Tuning a minibinder against an ANTAR domain-containing protein

The target is an ANTAR domain-containing protein from Bacillota, or possibly one domain of it.

Target sequence: MIRVLIISGSKKTTECIREFLACEDDLSITISTHAAHARRLFITAAYDFIIINYPLPDEADYRLVLDMNMKNNASILLLVHHEKLKSIEDRMQKAGIMTVGKPIHQHTLFQLLKFAILTQRKQKQQQKDEQRWKQRLQETKVIQQAKCLLLEHEHMNEQQAHKYLEKKAMNARLTRLQLAKAVIRKYENKTE

The starting design is a 63-residue minibinder: MSSSDRRFLGGDMKPITDEQLAKIDAGIAEAVAALDAVKGGEDAEELKRRLFRDFTRYAQRVQ

Computed backbone of the complex, before any changes:
């Protein structure tokens, strides 16, 4: 699920963006009209994609977008009047904030939103894959550590330690990982 | 009610042409293909941000 935060003092802009996003699956949409409210939301929840339409009723100096960018891995799309682009574009680019000038054709905005959503979905999938690989590597390390302890303390060779973990785990109705952790705990206080 | 955000939906801009639509749609197809090729790893987030930035600039120039 992609968590989207829309920050805009304009009802029309918010409705336009929300209607487009309603066509996308698996989105959570949160709306804020003021910088102060947005700051409280940001403290209490995490977001994947943030759309900020300046100026806000209580802010015109871009402090909110810079603050949120420092504290989050969210993708940020900043909408500003075209005449303001030159003055802020370099600062926003260096911060990794995507800046779009107004006026903008609705079709163009929707393609940008579509791309941003696709990017967030890919990022979430890659993070899940990396976490799964990290977990598998850690499990392998734990099993190998248990085998090393069995070789050292129980006079087993590698094949014997492997079979021991398999057979004992099966008999105890444990996973090999669970048994390996138990072996490690058993010898944890014998490291002198 | 009129505001600066009213132009956001195509107020005072020239109507988008079929050629502009086709260019923007081709640009996003290229960007999506490049996004699909990005592998996980240390540089992946920077590459994705660069793709988004480049498409954003392209789309704004086309319109």
């Amino acid at each position: 699920m992609i968590r989207v935060l829309i920050i805009s003092g304009s009802k029309k802009t918010t409705e336009c963006i929300r209607e487009f996003l309603a066509c996308e699956d698996d989105l959570s949409i949160t709306i804020s009209t003021h910088a102060a409210h947005a700051r409280r939301l940001f403290i209490t929840a995490a977001y994947d994609f943030i759309i900020i339409n300046y100026p806000l009723p209580d802010e015109a100096d871009y402090r909110l977008v810079l603050d949120m960018n420092m504290k989050n891995n969210a993708s940020i799309l900043l909408l500003v009047h075209h005449e303001k682009l030159k003055s802020i574009e370099d600062r926003m680019q260096k911060a990794g904030i995507m800046t779009v000038g107004k006026p903008i054709h609705q079709h163009t905005l929707f393609q940008l939103l579509k791309f941003a959503i696709l990017t967030q979905r890919k990022q979430k999938q890659q993070q899940k894959d990396e976490q799964r690989w990290k977990q598998r590597l850690q499990e392998t390390k734990v099993i190998q550590q248990a085998k090393c302890l069995l070789l050292e303390h129980e006079h087993m060779n590698e094949q014997q330690a492997h079979k021991y973990l398999e057979k004992k785990a099966m008999n105890a109705r444990l996973t090999r990982l669970q048994l390996a952790k138990a072996v490690i705990r058993k010898y944890e206080n014998k490291t002198e | 009610m009129s505001s600066s955000d009213r132009r956001f939906l195509g107020g005072d801009m020239k109507p988008i042409t079929d050629e502009q639509l086709a260019k923007i749609d081709a640009g996003i197809a290229e960007a999506v293909a490049a996004l699909d090729a990005v592998k996980g790893g240390e540089d992946a987030e920077e590459l994705k941000r660069r793709l988004f930035r480049d498409f954003t600039r392209y789309a704004q120039r086309v319109q």

The site follows a target helix from Q106 to Q126, where hydrophobic L112, F115 and A116 lie between more polar stretches. Beside it are a strand carrying M98 and a loop formed by P103, I104 and H105. The binder meets this surface with a long opening loop and two helices.

The binding effects described here, like the structures behind them, are computed rather than measured. Each candidate is made from the best design so far, called the incumbent, and compared with it.

Candidate 1. How does S4K compare with the incumbent in predicted affinity? Prediction: It matches it closely. The serine, in the binder's opening loop, has no lasting target contact, and lysine only grazes the target's Q106. Backbone hydrogen bonds from binder L35 and D36 to target K122 disappear at no evident net cost. The starting design stays.

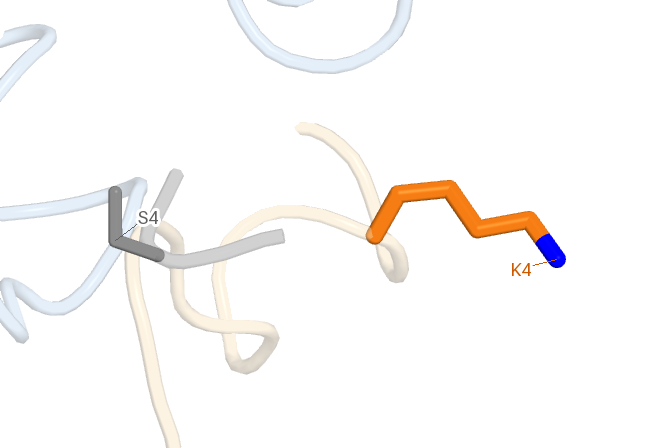
S4K, with the old binder laid onto the new pose; close-ups show old side chains gray, new ones orange and target residues blue, though none is near enough here. The close-ups each come from a single predicted structure, whose polar contacts are dashed; the text goes by what most predictions agree on, which may be fewer bonds.

Candidate 2. Does M13F improve the fit at the interface? Prediction: No, binding becomes far worse. In the incumbent, this loop methionine rests against the target's P103, I104 and H105. With phenylalanine, the binder cannot be placed reliably. Perhaps a flexible, unbranched chain follows the target loop in a way that a rigid ring cannot. M13 is retained.

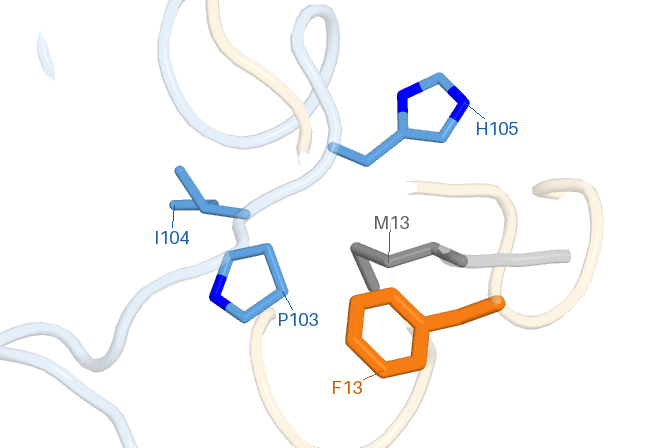
M13F beside target residues P103, I104 and H105.

Candidate 3. Is L21I expected to help or spoil binding? Prediction: It helps. Both side chains pack against the target's H107 from the binder's first helix, and binder I16 now reaches that histidine too. Moving the side chain's branch closer to the backbone may let the neighbouring residues settle more snugly around the ring. L21I is carried forward.

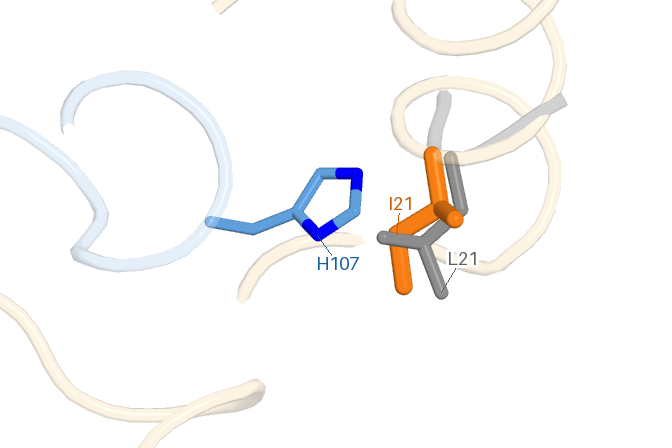
L21I next to the target's H107.

Candidate 4. With I21 in place, how does S4K compare with the incumbent? Prediction: Affinity is about the same. Here the serine brushes target Q106 and F110, while lysine finds no steady partner. Both tests of this change suggest that the side chain at binder position 4 contributes little. The change is left out.

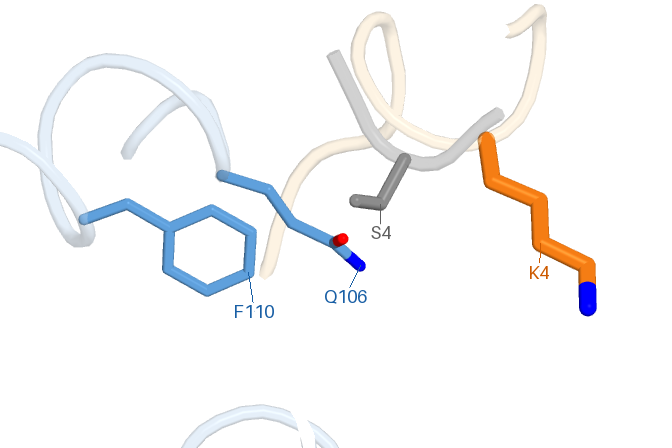
S4K with the target's Q106 and F110.

Candidate 5. Does D5S make the binder a better match for the target? Prediction: No, binding is essentially unchanged. Aspartate and serine alike only skim the target's H107 from the opening loop, so the negative charge seems dispensable. Elsewhere, binder R57 gains a salt bridge with target E89, while binder I16 leaves target H107. The incumbent stands.

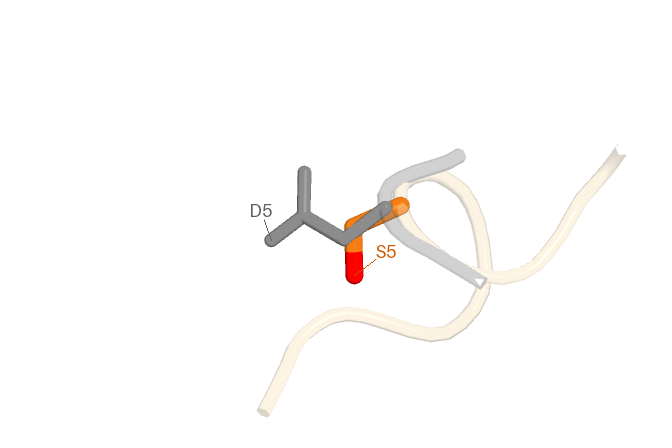
D5S, with no target residue close enough to draw.

Candidate 6. Would D25E+F52Q tend to improve or spoil binding? Prediction: It spoils it badly. In the incumbent, D25 on the first helix hydrogen-bonds to target H107, and F52 on the second lies against target M98, F115 and A116. The candidate has no dependable bound structure. Putting a polar amide on that hydrophobic patch is a plausible cause, though the longer glutamate could also disturb the hydrogen bond. Neither change is kept.

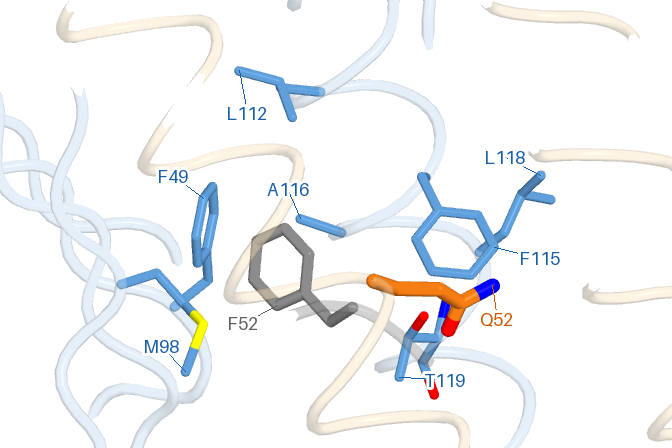
F52Q laid onto the earlier design's pose, among target residues including F49, M98, L112, F115 and A116.

Candidate 7. How does L35W+Q63L measure up to the incumbent in modelled affinity? Prediction: It falls short. On the binder's first helix, L35 touches target F115, L118, T119 and K122; tryptophan gives up the two hydrophobic partners and picks up Q123. At the binder's end, Q63 hydrogen-bonds to target T108 and the backbone of H105, whereas leucine, whose side chain cannot make such bonds, merely leans on H105. Either loss could explain the result, and the pair is dropped.

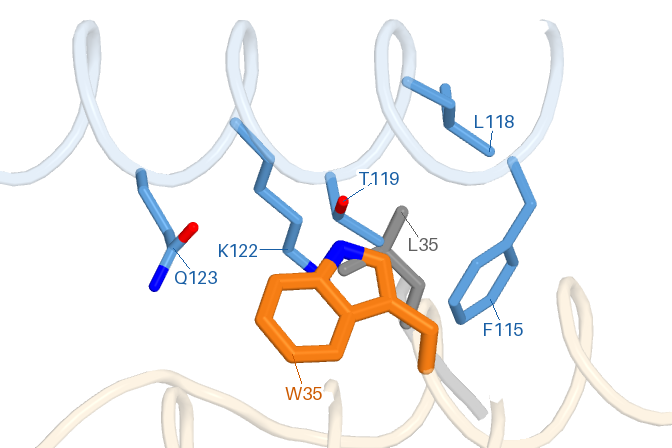
L35W with target F115, L118, T119, K122 and Q123.

Candidate 8. Does I24Q+Q63S improve complementarity? Prediction: No, binding worsens sharply. The incumbent's I24, on the first helix, nestles among target H107, T108 and Q111, while its Q63 bonds to target H105 and T108. No trustworthy arrangement emerges for the candidate. Glutamine may be too polar to replace the isoleucine, and serine too short to preserve the terminal hydrogen bonds, but the effects cannot be separated. Both are discarded.

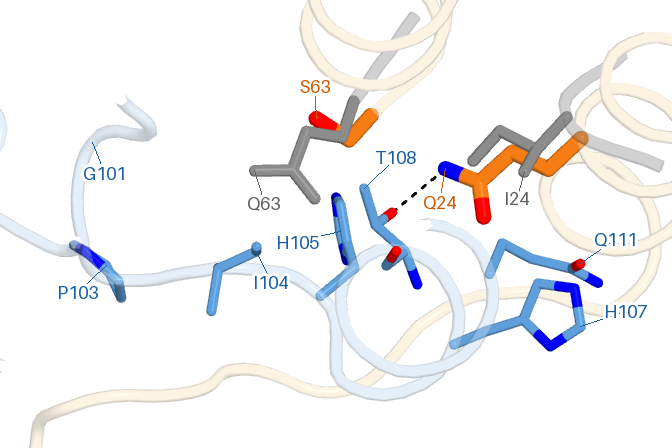
I24Q and Q63S with target residues including I104, H105, H107, T108 and Q111.

Candidate 9. Is G10M+I24H likely to strengthen or weaken binding? Prediction: It weakens it greatly. Binder G10 lies in the opening loop, just within reach of target H81, K102 and P103, and binder I24 is again exchanged for something more polar. The candidate's placement is too uncertain to reveal new contacts. Two setbacks involving I24 suggest that its compact hydrophobic packing matters, although methionine could also crowd the loop or restrict its shape. The incumbent remains.

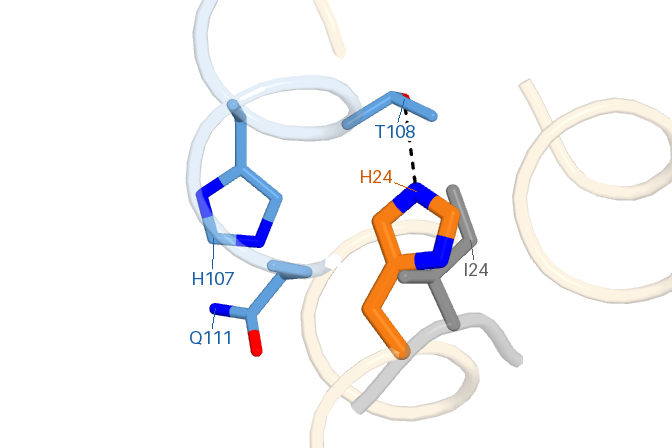
I24H beside the target's H107, T108 and Q111.

Candidate 10. Where does F8P+K48I stand against the incumbent in predicted affinity? Prediction: It outperforms it by a wide margin. On the binder's second helix, K48 packs against target T119 and Q123 and hydrogen-bonds to Q126. Isoleucine loses that bond but adds packing with target K122, which binder V38 now also presses against. It may suit the carbon-rich parts of these polar side chains while removing a positive charge near K122. In the binder's loop, P8 touches the target only lightly, as F8 does, but could stiffen the backbone. Binder A59 also gains contact with target L112. Neither change can be credited alone, and both join L21I in the new incumbent.

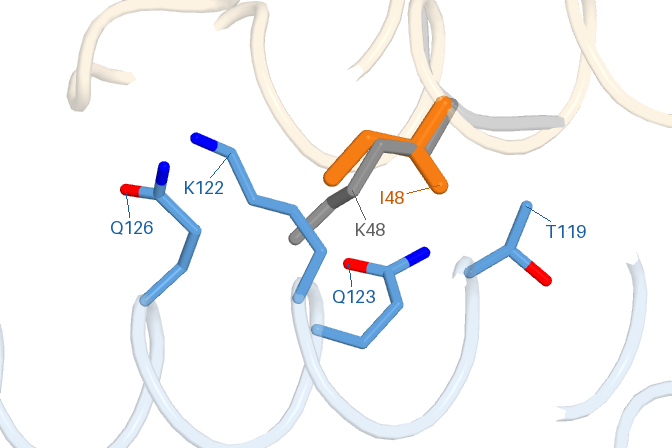
K48I among target T119, K122, Q123 and Q126.

Candidate 11. Does D43N give a better interface? Prediction: No, binding stays about level. Neither aspartate nor its neutral counterpart holds a target contact from this spot on the binder's second helix, which probably explains why the charge makes so little difference. D43N is not adopted.

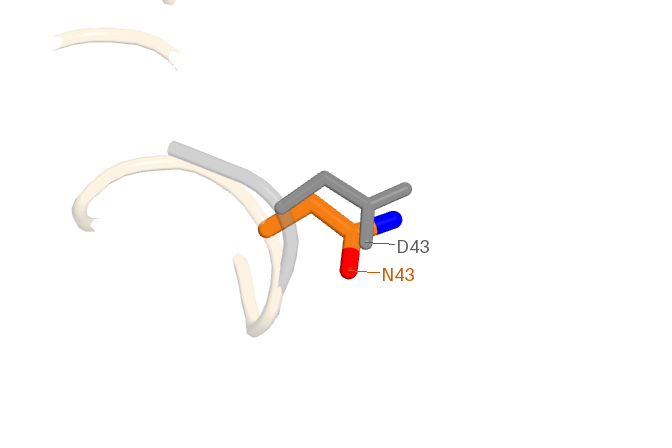
D43N, with no target residue within drawing range.

Candidate 12. Should L9F+L51N be expected to help or harm binding? Prediction: It harms it. At binder loop position 9, phenylalanine keeps the backbone hydrogen bond with target I104 and trades target K12 for L109 and F110. On the second helix, binder L51 sits against target F115, which asparagine scarcely reaches. Lost hydrophobic cover there may be responsible, but the rearranged loop contacts could share the blame. The pair is set aside.

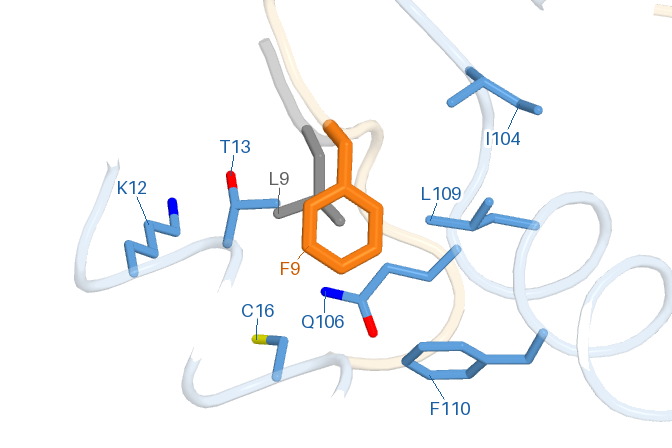
L9F with target residues including K12, C16, I104, Q106, L109 and F110.

Candidate 13. How does M1V+I28L compare with the incumbent? Prediction: The two are close in affinity. Valine at the binder's tip packs against target H107, which methionine only brushes. On the first helix, leucine keeps I28's contacts with target Q111 and F115 but loses K114. These shifts may cancel, or each may be minor. Neither change goes forward.

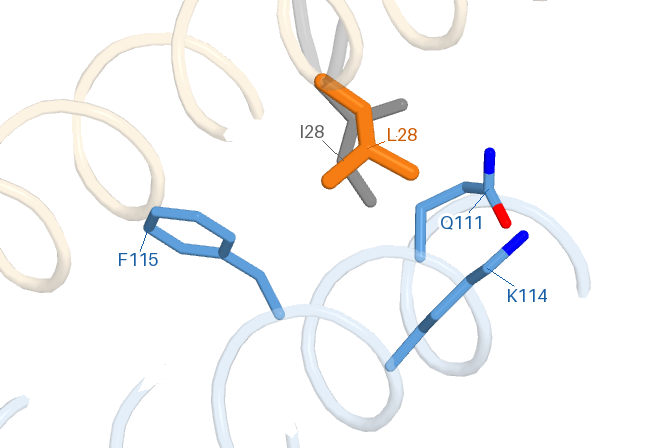
I28L facing target Q111, K114 and F115.

Candidate 14. Does D5L+F52W fit the target better? Prediction: No, binding is much the same. Binder D5 has a backbone hydrogen bond with target H107 and packs against F110; leucine keeps neither contact. Tryptophan retains F52's contacts with target F49, M98 and A116, exchanging F115 for L77 and L112. The patch seems able to accept a larger aromatic ring, though a gain at one position could mask a loss at the other. The incumbent holds.

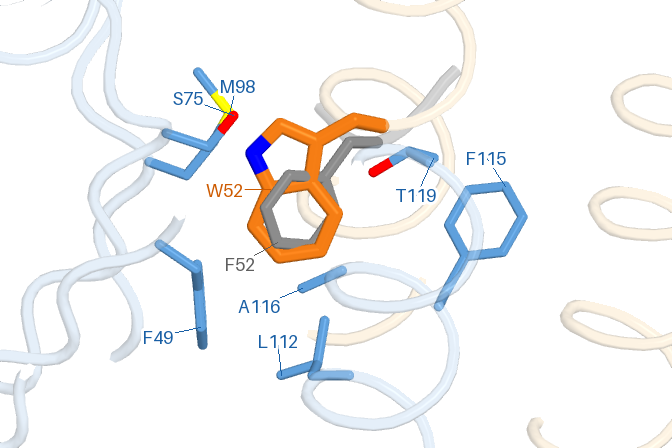
F52W amid target residues including F49, M98, L112, F115 and A116.

Candidate 15. Would R7D+K14V tend to improve or spoil binding? Prediction: It tends to spoil it. Both changes lie in the binder's opening loop. The R7 backbone hydrogen-bonds to target Q106, while aspartate makes no lasting contact. K14 hardly meets target H105, whereas valine packs against P103 and H105 and forms backbone bonds with I104 and Q106. However, binder L9 loses target K12 and Q106, and binder F52 loses target F115. The loop may be gaining local contacts at the expense of the wider fit. Both changes are rejected.

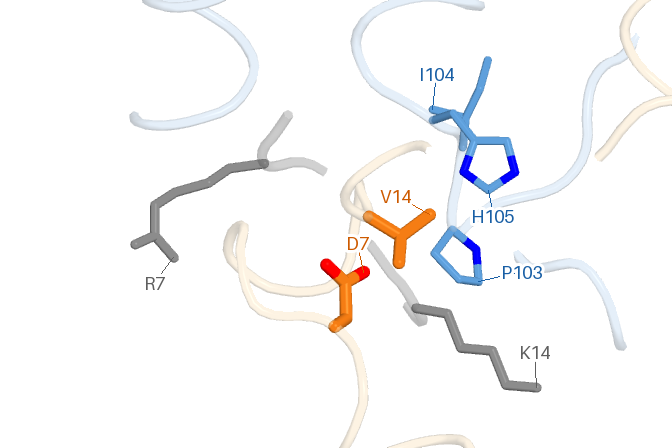
R7D and K14V with target P103, I104 and H105, the old binder laid onto the new pose.

Candidate 16. How does G27A fare against the incumbent in computed affinity? Prediction: It comes out about even. Alanine generally favors a helix more than glycine does, but neither residue engages the target from this position on the binder's first helix, and any stabilization brings no clear benefit. G27 stays.

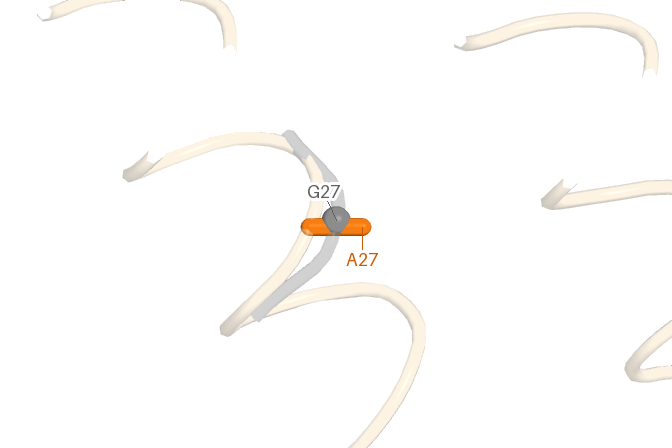
G27A, with no target residue near enough to show.

Candidate 17. Does I28K improve complementarity with the target? Prediction: No, binding hardly moves. Binder I28 contacts target Q111, K114 and F115. Lysine keeps the first two and adds a hydrogen bond to Q111, but loses F115 and brings its positive charge close to that of K114. The new bond may offset those costs. I28K is not taken up.

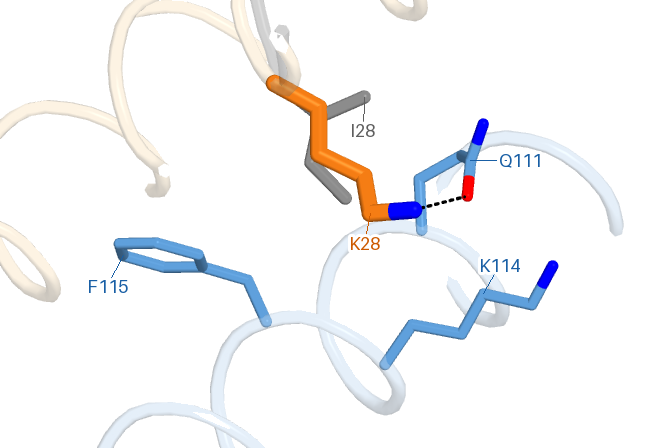
I28K alongside the target's Q111, K114 and F115.

The best design overall is candidate 10, which carries F8P+L21I+K48I and is predicted to bind far better than the starting design, with a confidently modelled interface.

Final sequence: MSSSDRRPLGGDMKPITDEQIAKIDAGIAEAVAALDAVKGGEDAEELIRRLFRDFTRYAQRVQ

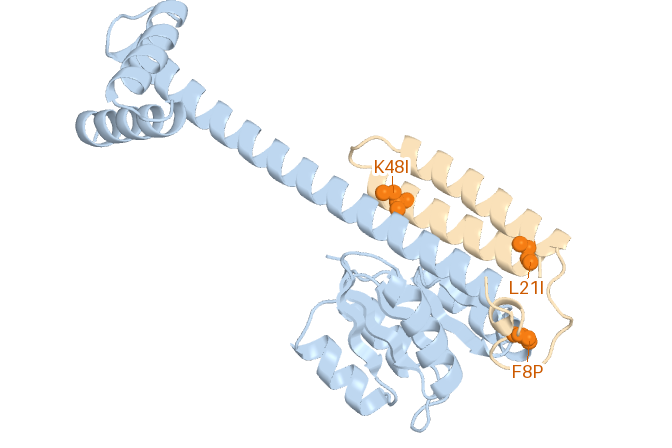
The whole final complex, with the target pale blue, the binder pale orange and side chains that differ from the start as orange spheres.

What does this target want from a binder? The predictions favor hydrophobic cover along the middle of its helix. Binder A31, V32, L35, L51, F52 and F55 surround target F115, while binder F55, T56 and A59 meet target L112. Binder position 52 appears to suit an aromatic ring, and leucine remains the best-supported choice at 35 and 51. Position 28 is more forgiving, accepting leucine or lysine.

Toward the polar ends of that helix, the predictions still favor compact, branched hydrophobic residues: binder I21 and I24 against target H107, and binder I48, tested only together with P8, against target T119, K122 and Q123. Around the target's loop, they favor a flexible methionine at binder position 13 and a glutamine at 63 that can hydrogen-bond to target H105 and T108. Binder D25 adds bonds to target H107 and Q111.

The predictions argue directly against phenylalanine at binder position 13. With less certainty, since the changes come in pairs, they discourage polar residues at 24, 51 and 52, tryptophan at 35, replacing Q63, and combining R7D with K14V. The changes tried at binder positions 1, 4, 5, 27 and 43 offer little predicted gain.